Biochemist: The target is a GIY-YIG domain-containing protein from a Nitrospinota bacterium: MTDSGLYAIVLSLSRPKRVKVGKRGVSDFEKGTYIYIGSGRRNLSKRIARHKRSEKTFRWHIDYFRNHCRWVGALVYTDIVDECELAMRIEKAISGARHHKRFGASDCRCKGHLVFTGVTAEAAMRMIEYKI

The starting antibody Fv, numbered sequentially along each chain, is: VH: EVQLVESGGGLVKPGGSLKLSCTASGFTFSKFSMSWVRQTPEKRLEWVAFIQDFNINTYYPDTVKGRFTISRDNAENTLYLQMSSLKSEDTAIYYCARIRKLQYDYWGLGTTLTVSS VL: DIQMTQSPSSLSASLGGRVTITCKASQDVQNFLAWYQHKPGKGPRLLIHYARNLRPGIPSRFSGSGSGRDYSFSISNLEPEDVATYYCLQLFSGYSFGAGTKLELK

Predicted structure:
Amino acid sequence: MTDSGLYAIVLSLSRPKRVKVGKRGVSDFEKGTYIYIGSGRRNLSKRIARHKRSEKTFRWHIDYFRNHCRWVGALVYTDIVDECELAMRIEKAISGARHHKRFGASDCRCKGHLVFTGVTAEAAMRMIEYKI
Amino acid sequence: EVQLVESGGGLVKPGGSLKLSCTASGFTFSKFSMSWVRQTPEKRLEWVAFIQDFNINTYYPDTVKGRFTISRDNAENTLYLQMSSLKSEDTAIYYCARIRKLQYDYWGLGTTLTVSS
Amino acid sequence: DIQMTQSPSSLSASLGGRVTITCKASQDVQNFLAWYQHKPGKGPRLLIHYARNLRPGIPSRFSGSGSGRDYSFSISNLEPEDVATYYCLQLFSGYSFGAGTKLELK
């Protein structure tokens, strides 16, 4: 099972932003660190590369937010199969919050797949790498 | 049992190039970030390259940035370090190291690079 | 780049004794600090991670403490197998080792 798994992309927002996120409408995003959780089946690497690119046709909630942020990095998980579990573990690891309810969660019933923290992007990524 | 076996070291003149390899066994190579760390003749340890488990991000200290390239082949369980524009201060024992939860938890025995006229 | 200042550069102590090694970082490393033991002919061995957490299988006579920029590592009840060089490592931003402390027994 190659190029399959879960990912966590780490983004940094340097100033507060008001962003229209597709059909969700306009939301306020605080300055800080955002971790977006997703998955891929046979296309994991391409999907992460797509999230990193600035130029793309917008399809997902994260697409509307991504370009306001600095790309920090991505982490991949092949032994965790549930996006909601990964989001919860990341939230706990960085003492984060899921302020944007249901963000990226069209196929599940959890709080959402966008975790916020006021911790710097470097520290957050290290905490996730250490604890998970 | 985890094993990391480095190869490709040797004697090179300043300005030259060399590619190191590290063959991994005893674990699922693709699940681990990897690093090259060197020990100088003065016994100082210096990391020289880091690569994430899916070859997505690579990182280098300023001392080697632009001259060294870390890469991996997950199908062959092999880590590489391509070195160019070599300098005498690059003389060292080069270790392949596995990273687990940020820590270097297994190391090879190293391969020696000597850069000398 | 984060600079690590490790002290002392060498130590000599008696069997059964206690030693302390310190590392100071050039900036806050938020407990992302590890201690390694290195013996000739082997790769370094991880002893302590996250400033104070003992790796499973490492004797409890090894310990670590500190926070922010200032970290300490101690060995109590020194044994002959503790003869080695010890390194701190920050892993908050890149990886930076201290210069090492060579431990010898009297």
């Amino acid at each position: 099972m190659t190029d399959s798994g879960l990912y966590a992309i780490v983004l940094s927002l340097s100033r507060p932003k008001r962003v229209k996120v597709g059909k969700r409408g306009v939301s306020d995003f605080e300055k800080g660190t955002y971790i977006y959780i997703g998955s891929g089946r046979r296309n994991l690497s391409k999907r992460i590369a797509r999230h990193k690119r600035s130029e793309k046709t917008f399809r997902w909630h994260i697409d509307y937010f991504r370009n306001h942020c600095r790309w920090v990095g991505a982490l991949v998980y092949t032994d965790i199969v549930d996006e909601c579990e990964l989001a919860m573990r990341i939230e706990k690891a960085i003492s984060g919050a899921r302020h944007h309810k249901r963000f990226g969660a069209s196929d599940c019933r959890c709080k959402g797949h966008l975790v916020f923290t006021g911790v710097t992007a470097e520290a957050a990524m290290r905490m996730i790498e250490y604890k998970i | 049992e985890v094993q990391l076996v480095e190869s490709g070291g040797g004697l090179v003149k300043p300005g030259g190039s060399l590619k190191l390899s590290c063959t991994a066994s005893g674990f699922t190579f693709s699940k681990f970030s990897m690093s090259w760390v060197r020990q100088t003749p003065e016994k100082r340890l210096e990391w020289v390259a880091f690569i994430q488990d899916f070859n997505i991000n690579t990182y280098y200290p300023d001392t080697v940035k632009g001259r060294f390239t870390i890469s991996r082949d997950n199908a062959e369980n092999t880590l590489y370090l391509q070195m160019s524009s070599l300098k005498s201060e690059d003389t060292a024992i080069y270790y392949c190291a596995r990273i687990r939860k940020l820590q270097y938890d297994y190391w090879g025995l190293g391969t020696t690079l000597t850069v000398s006229s | 780049d984060i600079q690590m200042t490790q002290s002392p550069s060498s130590l000599s102590a008696s069997l059964g004794g206690r030693v302390t090694i310190t590392c100071k970082a050039s900036q806050d490393v938020q407990n992302f600090l590890a201690w390694y033991q290195h013996k000739p002919g082997k790769g370094p061995r991880l002893l302590i991670h996250y400033a104070r957490n003992l790796r499973p299988g490492i004797p409890s006579r090894f310990s670590g403490s500190g926070s922010g920029r200032d970290y300490s590592f101690s060995i109590s009840n020194l044994e002959p197998e503790d003869v080695a060089t010890y390194y701190c490592l920050q892993l908050f931003s890149g990886y930076s080792f201290g210069a090492g402390t060579k431990l010898e027994l009297k």

Structural biologist: The structures and each edit's effects are inferred from a model's predictions, not measured.

Biochemist: What does the first trial, VH p.Phe54Leu + p.Ile56Val + p.Ile99Val, do?

Structural biologist: Predicted binding is about the same, so the start stays. In CDR-H2, VH Leu54 rests against target Thr78, whereas phenylalanine meets Val76, perhaps an even trade. VH positions 56 and 99 make no steady contact either way.

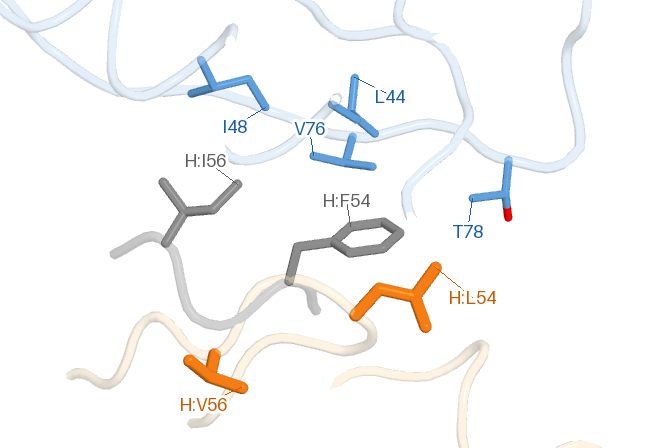
VH p.Phe54Leu + p.Ile56Val near target Val76 and Thr78, with old side chains gray, new ones orange and target residues blue. Throughout, dashed lines are the polar contacts of just the one model drawn; the description keeps to bonds found in a majority of the models.

Biochemist: And VH p.Phe54Pro + p.Tyr59Trp + p.Leu102Tyr + VL p.Phe92Tyr?

Structural biologist: Predicted binding is far weaker, with no reliable placement on the target. Originally, VH Leu102 in CDR-H3 lies against target Arg126, Glu129 and Tyr130. Tyrosine might crowd that helix, or proline might distort CDR-H2.

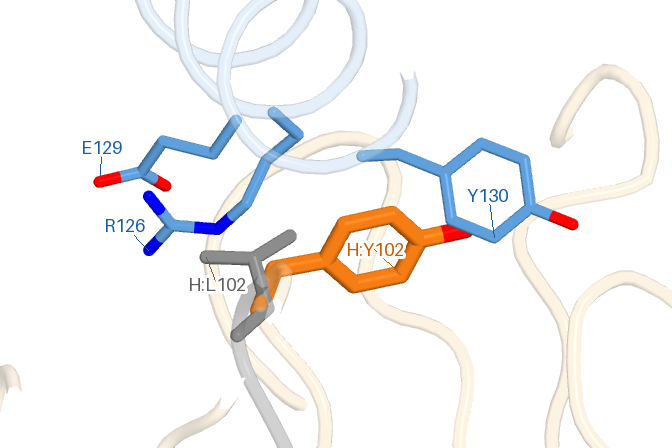
VH p.Leu102Tyr beside target Arg126, Glu129 and Tyr130.

Biochemist: What about VH p.Phe54Ile + p.Asn57Ala + VL p.Phe92Gly + p.Ser93Asn?

Structural biologist: Predicted affinity is lower. VH Ile54 still meets target Val76. In CDR-L3, VL Gly92 keeps the backbone hydrogen bond to target Arg126 but loses the ring's packing against Ala123, a plausible cost.

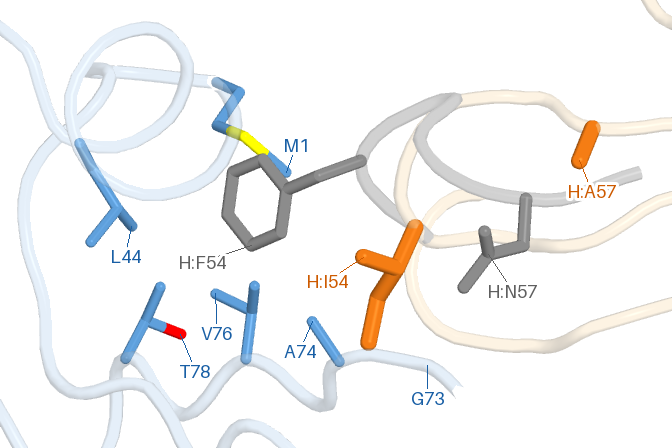
VH p.Phe54Ile + p.Asn57Ala near target Ala74, Val76 and Thr78.

Biochemist: How does VH p.Asp53Gln + VL p.Phe32Asn + p.Asn53Val + p.Phe92Tyr fare?

Structural biologist: It is far less likely to bind, by the model, and its placement is uncertain. VL Phe32 in CDR-L1 ordinarily covers target Arg126, Met127 and Tyr130, while VL Asn53 in CDR-L2 hydrogen-bonds to that tyrosine. Asparagine offers less nonpolar surface and valine's side chain cannot hydrogen-bond, so both may contribute.

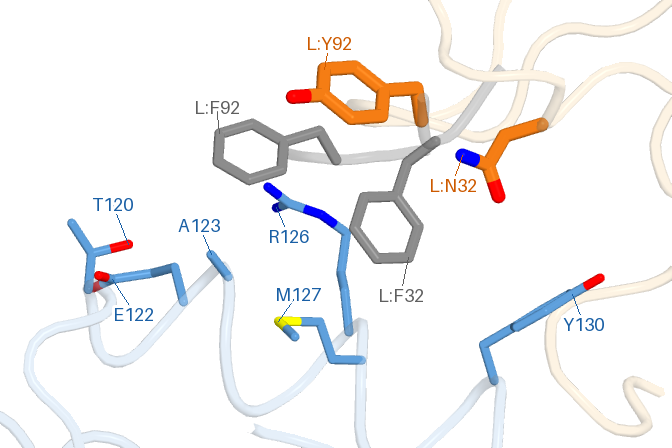
VL p.Phe92Tyr + p.Phe32Asn beside target Ala123, Arg126, Met127 and Tyr130.

Biochemist: And VH p.Phe54Val + VL p.Phe92Asp + p.Ser93Gly?

Structural biologist: Predicted affinity is much lower, and no dependable complex emerges. The rings that meet target Val76 and Ala123 both disappear, and charged aspartate probably suits the alanine's methyl group poorly.

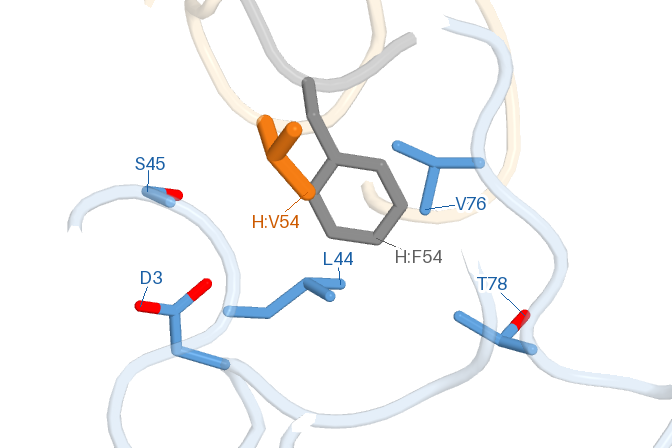
VH p.Phe54Val near target Leu44, Val76 and Thr78.

Biochemist: What comes of VH p.Lys31Tyr + VL p.Gln30Trp + p.Phe92Ile + p.Gly94Asp?

Structural biologist: It is predicted to bind worse. Yet VL Trp30 packs against target Val119, Ala123 and Met127, and VL Ile92 adds packing with target Glu122 and Arg126. Only faint contacts vanish, from VH Lys31 to target Thr78 and Asp79 and from VL Gly94 to target Arg126. The contacts don't readily explain this result.

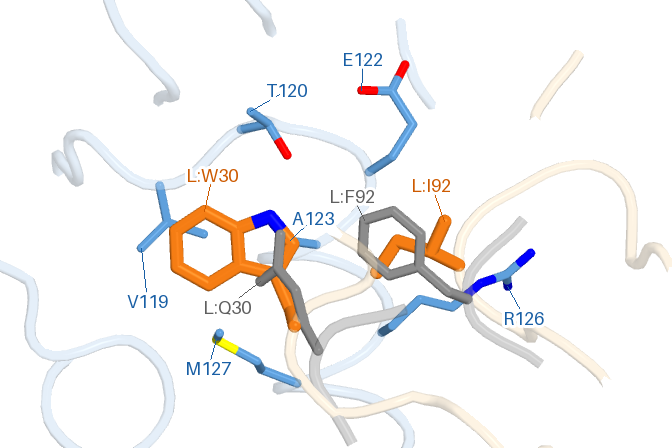
VL p.Phe92Ile + p.Gln30Trp beside target Val119, Glu122, Ala123, Arg126 and Met127.

Biochemist: And VH p.Phe54Ser + p.Lys101Leu + VL p.Asn53Ser + p.Phe92Met?

Structural biologist: Predicted binding is much weaker, with no trustworthy arrangement to inspect. VH Lys101 and VL Asn53 both normally engage target Tyr130, and serine at VH 54 offers target Val76 little nonpolar surface, so two patches may suffer together.

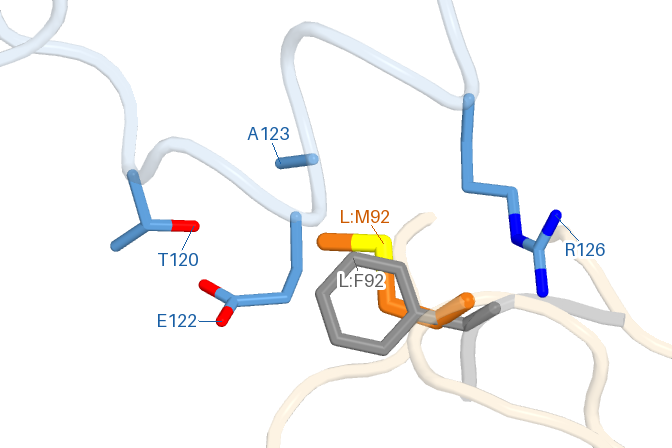
VL p.Phe92Met near target Glu122, Ala123 and Arg126.

Biochemist: What about VH p.Ile56Trp + p.Leu102Gln + VL p.Phe32Trp + p.His49Met?

Structural biologist: By the model, it is much less likely to bind, and its contacts are uncertain. The framework residue VL His49 both packs against and hydrogen-bonds to target Tyr130. Methionine is unlikely to do both, and the tryptophans may be too bulky.

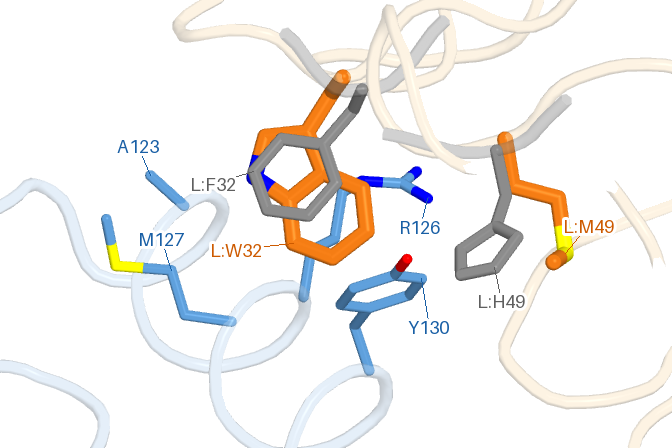
VL p.Phe32Trp + p.His49Met beside target Arg126, Met127 and Tyr130.

Biochemist: How does VH p.Asp53Asn + p.Asn57Glu fare?

Structural biologist: Predicted affinity is higher, making this the best design so far. Neither CDR-H2 position has a steady contact beforehand, but VH Glu57 now grazes target Lys52. Opposite charges may help, as might neutralizing VH position 53; the trial cannot separate them.

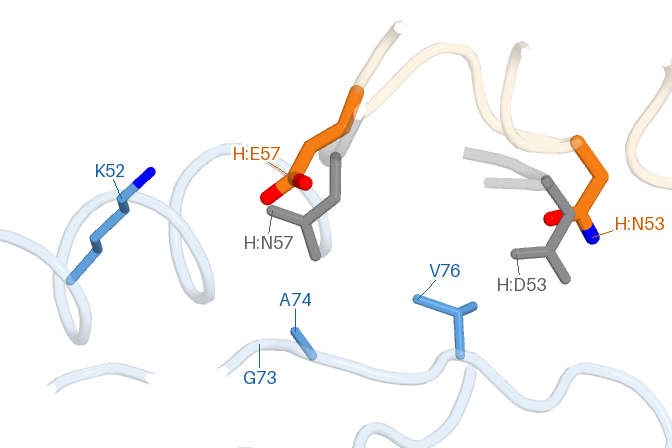
VH p.Asn57Glu + p.Asp53Asn near target Lys52, Ala74 and Val76.

Biochemist: On that design, what does VH p.Ile56Tyr + p.Leu102Asn + VL p.Phe32Val + p.Tyr50Thr do?

Structural biologist: It is predicted to bind far worse, without a credible placement. VH Leu102, VL Phe32 and VL Tyr50 together cover target Arg126, Met127, Glu129 and Tyr130. Smaller or more polar replacements probably leave that helix poorly covered.

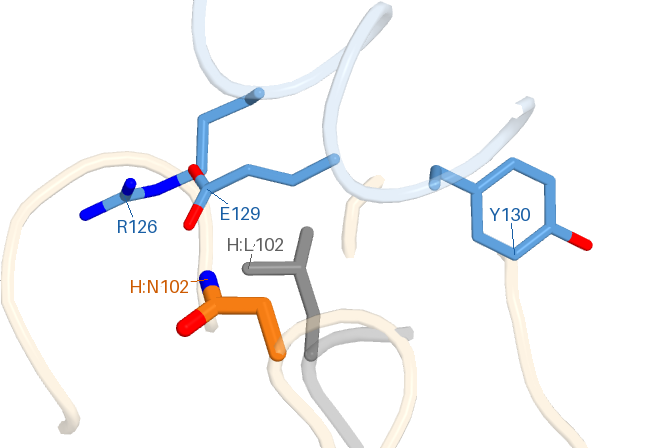
VH p.Leu102Asn, overlaid on the earlier design's pose, beside target Arg126, Glu129 and Tyr130.

Biochemist: And VH p.Phe32His + p.Lys101Arg?

Structural biologist: Predicted affinity is essentially unchanged, so the pair is not adopted. VH position 32 in CDR-H1 has no steady contact either way. VH Arg101 leans on target Tyr130 as lysine does, consistent with both being long and positively charged.

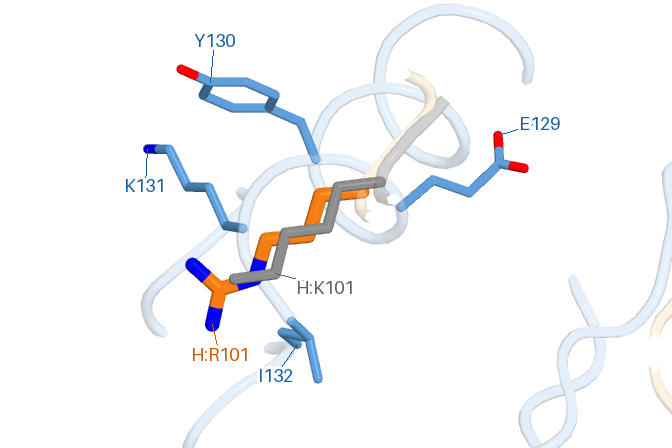
VH p.Lys101Arg near target Glu129, Tyr130 and Lys131.

Biochemist: What about VH p.Lys101Leu + VL p.His49Gly + p.Tyr50Trp?

Structural biologist: Predicted binding is far weaker, and the model cannot settle on a complex. All three original residues touch target Tyr130. Glycine removes a hydrogen-bonding side chain while the others change shape, probably disrupting the tyrosine's cradle.

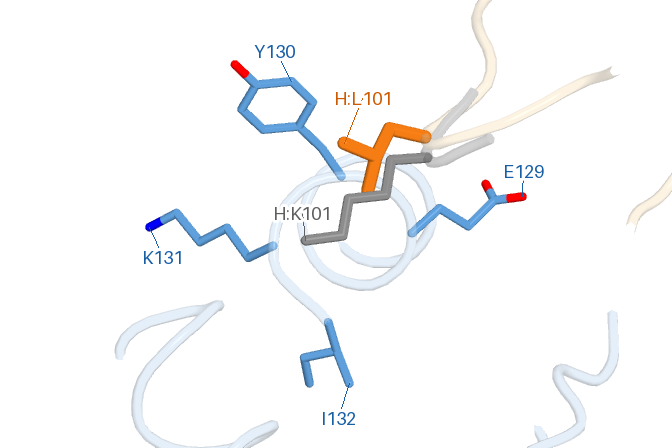
VH p.Lys101Leu, overlaid on the earlier design's pose, near target Tyr130 and Lys131.

Biochemist: And VH p.Lys31Ser + p.Ser33Asn + p.Phe54Leu + p.Lys101Arg?

Structural biologist: This is predicted to bind better, and all four edits carry forward. In CDR-H1, VH position 31 trades a salt bridge with target Asp79 for a hydrogen bond to Thr78. VH Leu54 keeps target Val76 but loses packing with Thr78, and VH Asn33 makes no steady contact. VH Arg101 retains target Tyr130 while approaching the similarly charged Arg89. Smaller side chains at VH 31 and 54 may fit better together, but no edit is isolated.

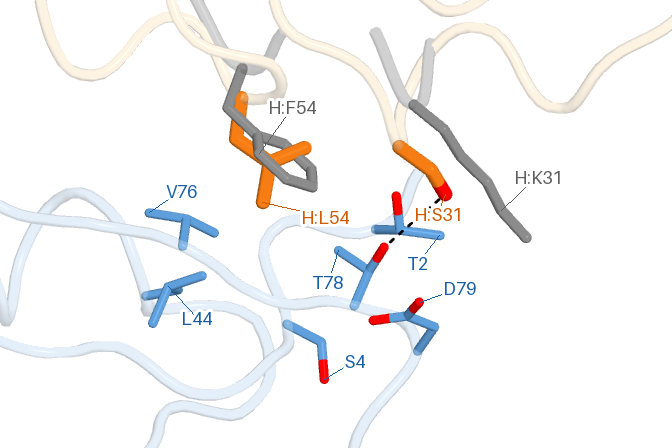
VH p.Phe54Leu + p.Lys31Ser beside target Val76, Thr78 and Asp79.

Biochemist: What comes of VH p.Phe32His + VL p.Gln30Leu + p.Ser93Lys?

Structural biologist: Predicted binding is stronger, and this becomes the best design so far. VH His32 has no steady contact, and VL position 30 still only brushes target Ala123. VL position 93 shifts its light touch from target Arg126 to Glu122, whose charge suits lysine. Elsewhere, VL Tyr50 gains target Met127 and VL Phe92 gains target Glu122, while VL Phe32 loses target Tyr130. The benefit may come from resettling along the helix.

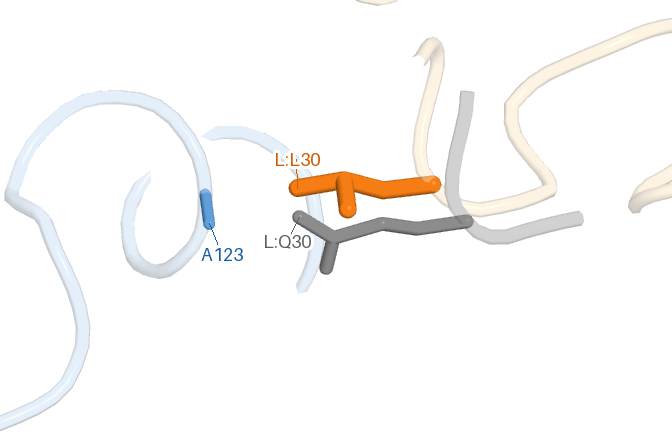
VL p.Gln30Leu beside target Ala123.

Biochemist: And VH p.Leu54Phe + p.Ile56Val + p.Leu102Ala?

Structural biologist: Predicted affinity is lower. VH Ala102 loses target Tyr130 and only skims Arg126 and Glu129, while VH Val56 keeps target Ser45 and Ile48 but loses Val76. VL Tyr50 also loses target Met127. Those losses seem to outweigh VH Phe54 reaching target Met1 and Leu44, VH Glu57 engaging target Trp71, and VH Arg101 leaving target Arg89.

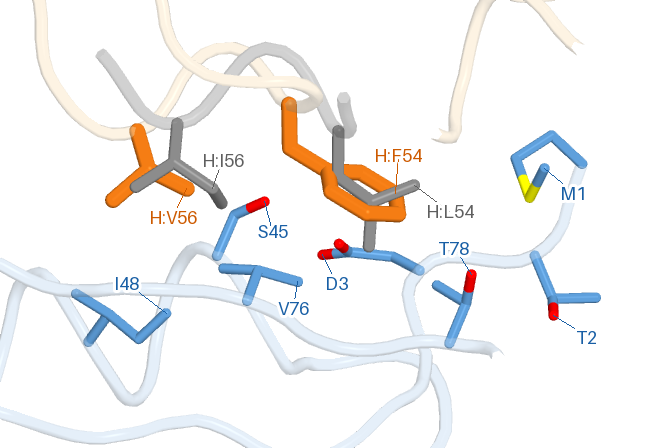
VH p.Leu54Phe + p.Ile56Val near target Met1, Ser45, Ile48 and Val76.

Biochemist: Which design is best overall?

Structural biologist: The one carrying VH p.Lys31Ser + p.Phe32His + p.Ser33Asn + p.Asp53Asn + p.Phe54Leu + p.Asn57Glu + p.Lys101Arg + VL p.Gln30Leu + p.Ser93Lys. It is predicted to bind far better than the start, with a confidently modelled interface.

Its sequence is: VH: EVQLVESGGGLVKPGGSLKLSCTASGFTFSSHNMSWVRQTPEKRLEWVAFIQNLNIETYYPDTVKGRFTISRDNAENTLYLQMSSLKSEDTAIYYCARIRRLQYDYWGLGTTLTVSS VL: DIQMTQSPSSLSASLGGRVTITCKASQDVLNFLAWYQHKPGKGPRLLIHYARNLRPGIPSRFSGSGSGRDYSFSISNLEPEDVATYYCLQLFKGYSFGAGTKLELK

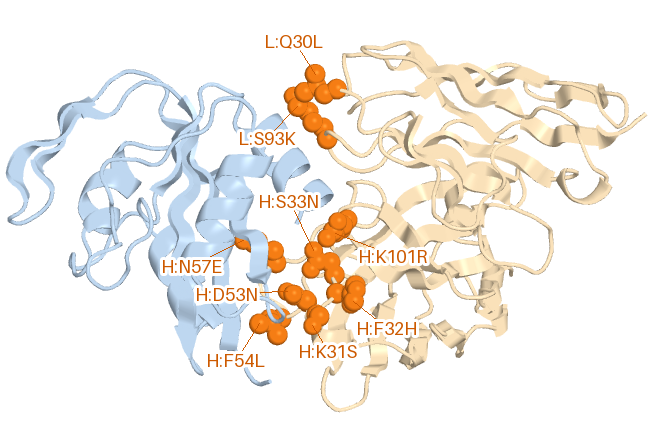
The final complex, with the target pale blue, the binder pale orange and side chains that differ from the start as orange spheres.

Biochemist: So what does this target want from a binder?

Structural biologist: The predictions favor covering two patches. Along the target helix from Glu122 to Tyr130, they favor aromatic rings at VL 32, 50 and 92, leucine at VH 102, and lysine or arginine at VH 101. VL His49 and Asn53 supply hydrogen bonds to target Tyr130, and the VL 92 backbone supplies one to target Arg126.

Around target Ile48, Val76 and Thr78, they favor hydrophobic VH Leu54 and Ile56 with polar neighbors. VH Ser31 hydrogen-bonds to target Thr78, VH Gln52 to the backbone of target Ala74, and VH Glu57 forms a salt bridge with target Lys52.

They disfavor shrinking the helix's nonpolar partners or removing the hydrogen bonds to target Tyr130, and extra bulk is no guarantee of improvement. Because every trial combines edits, these preferences remain inferences at any single position.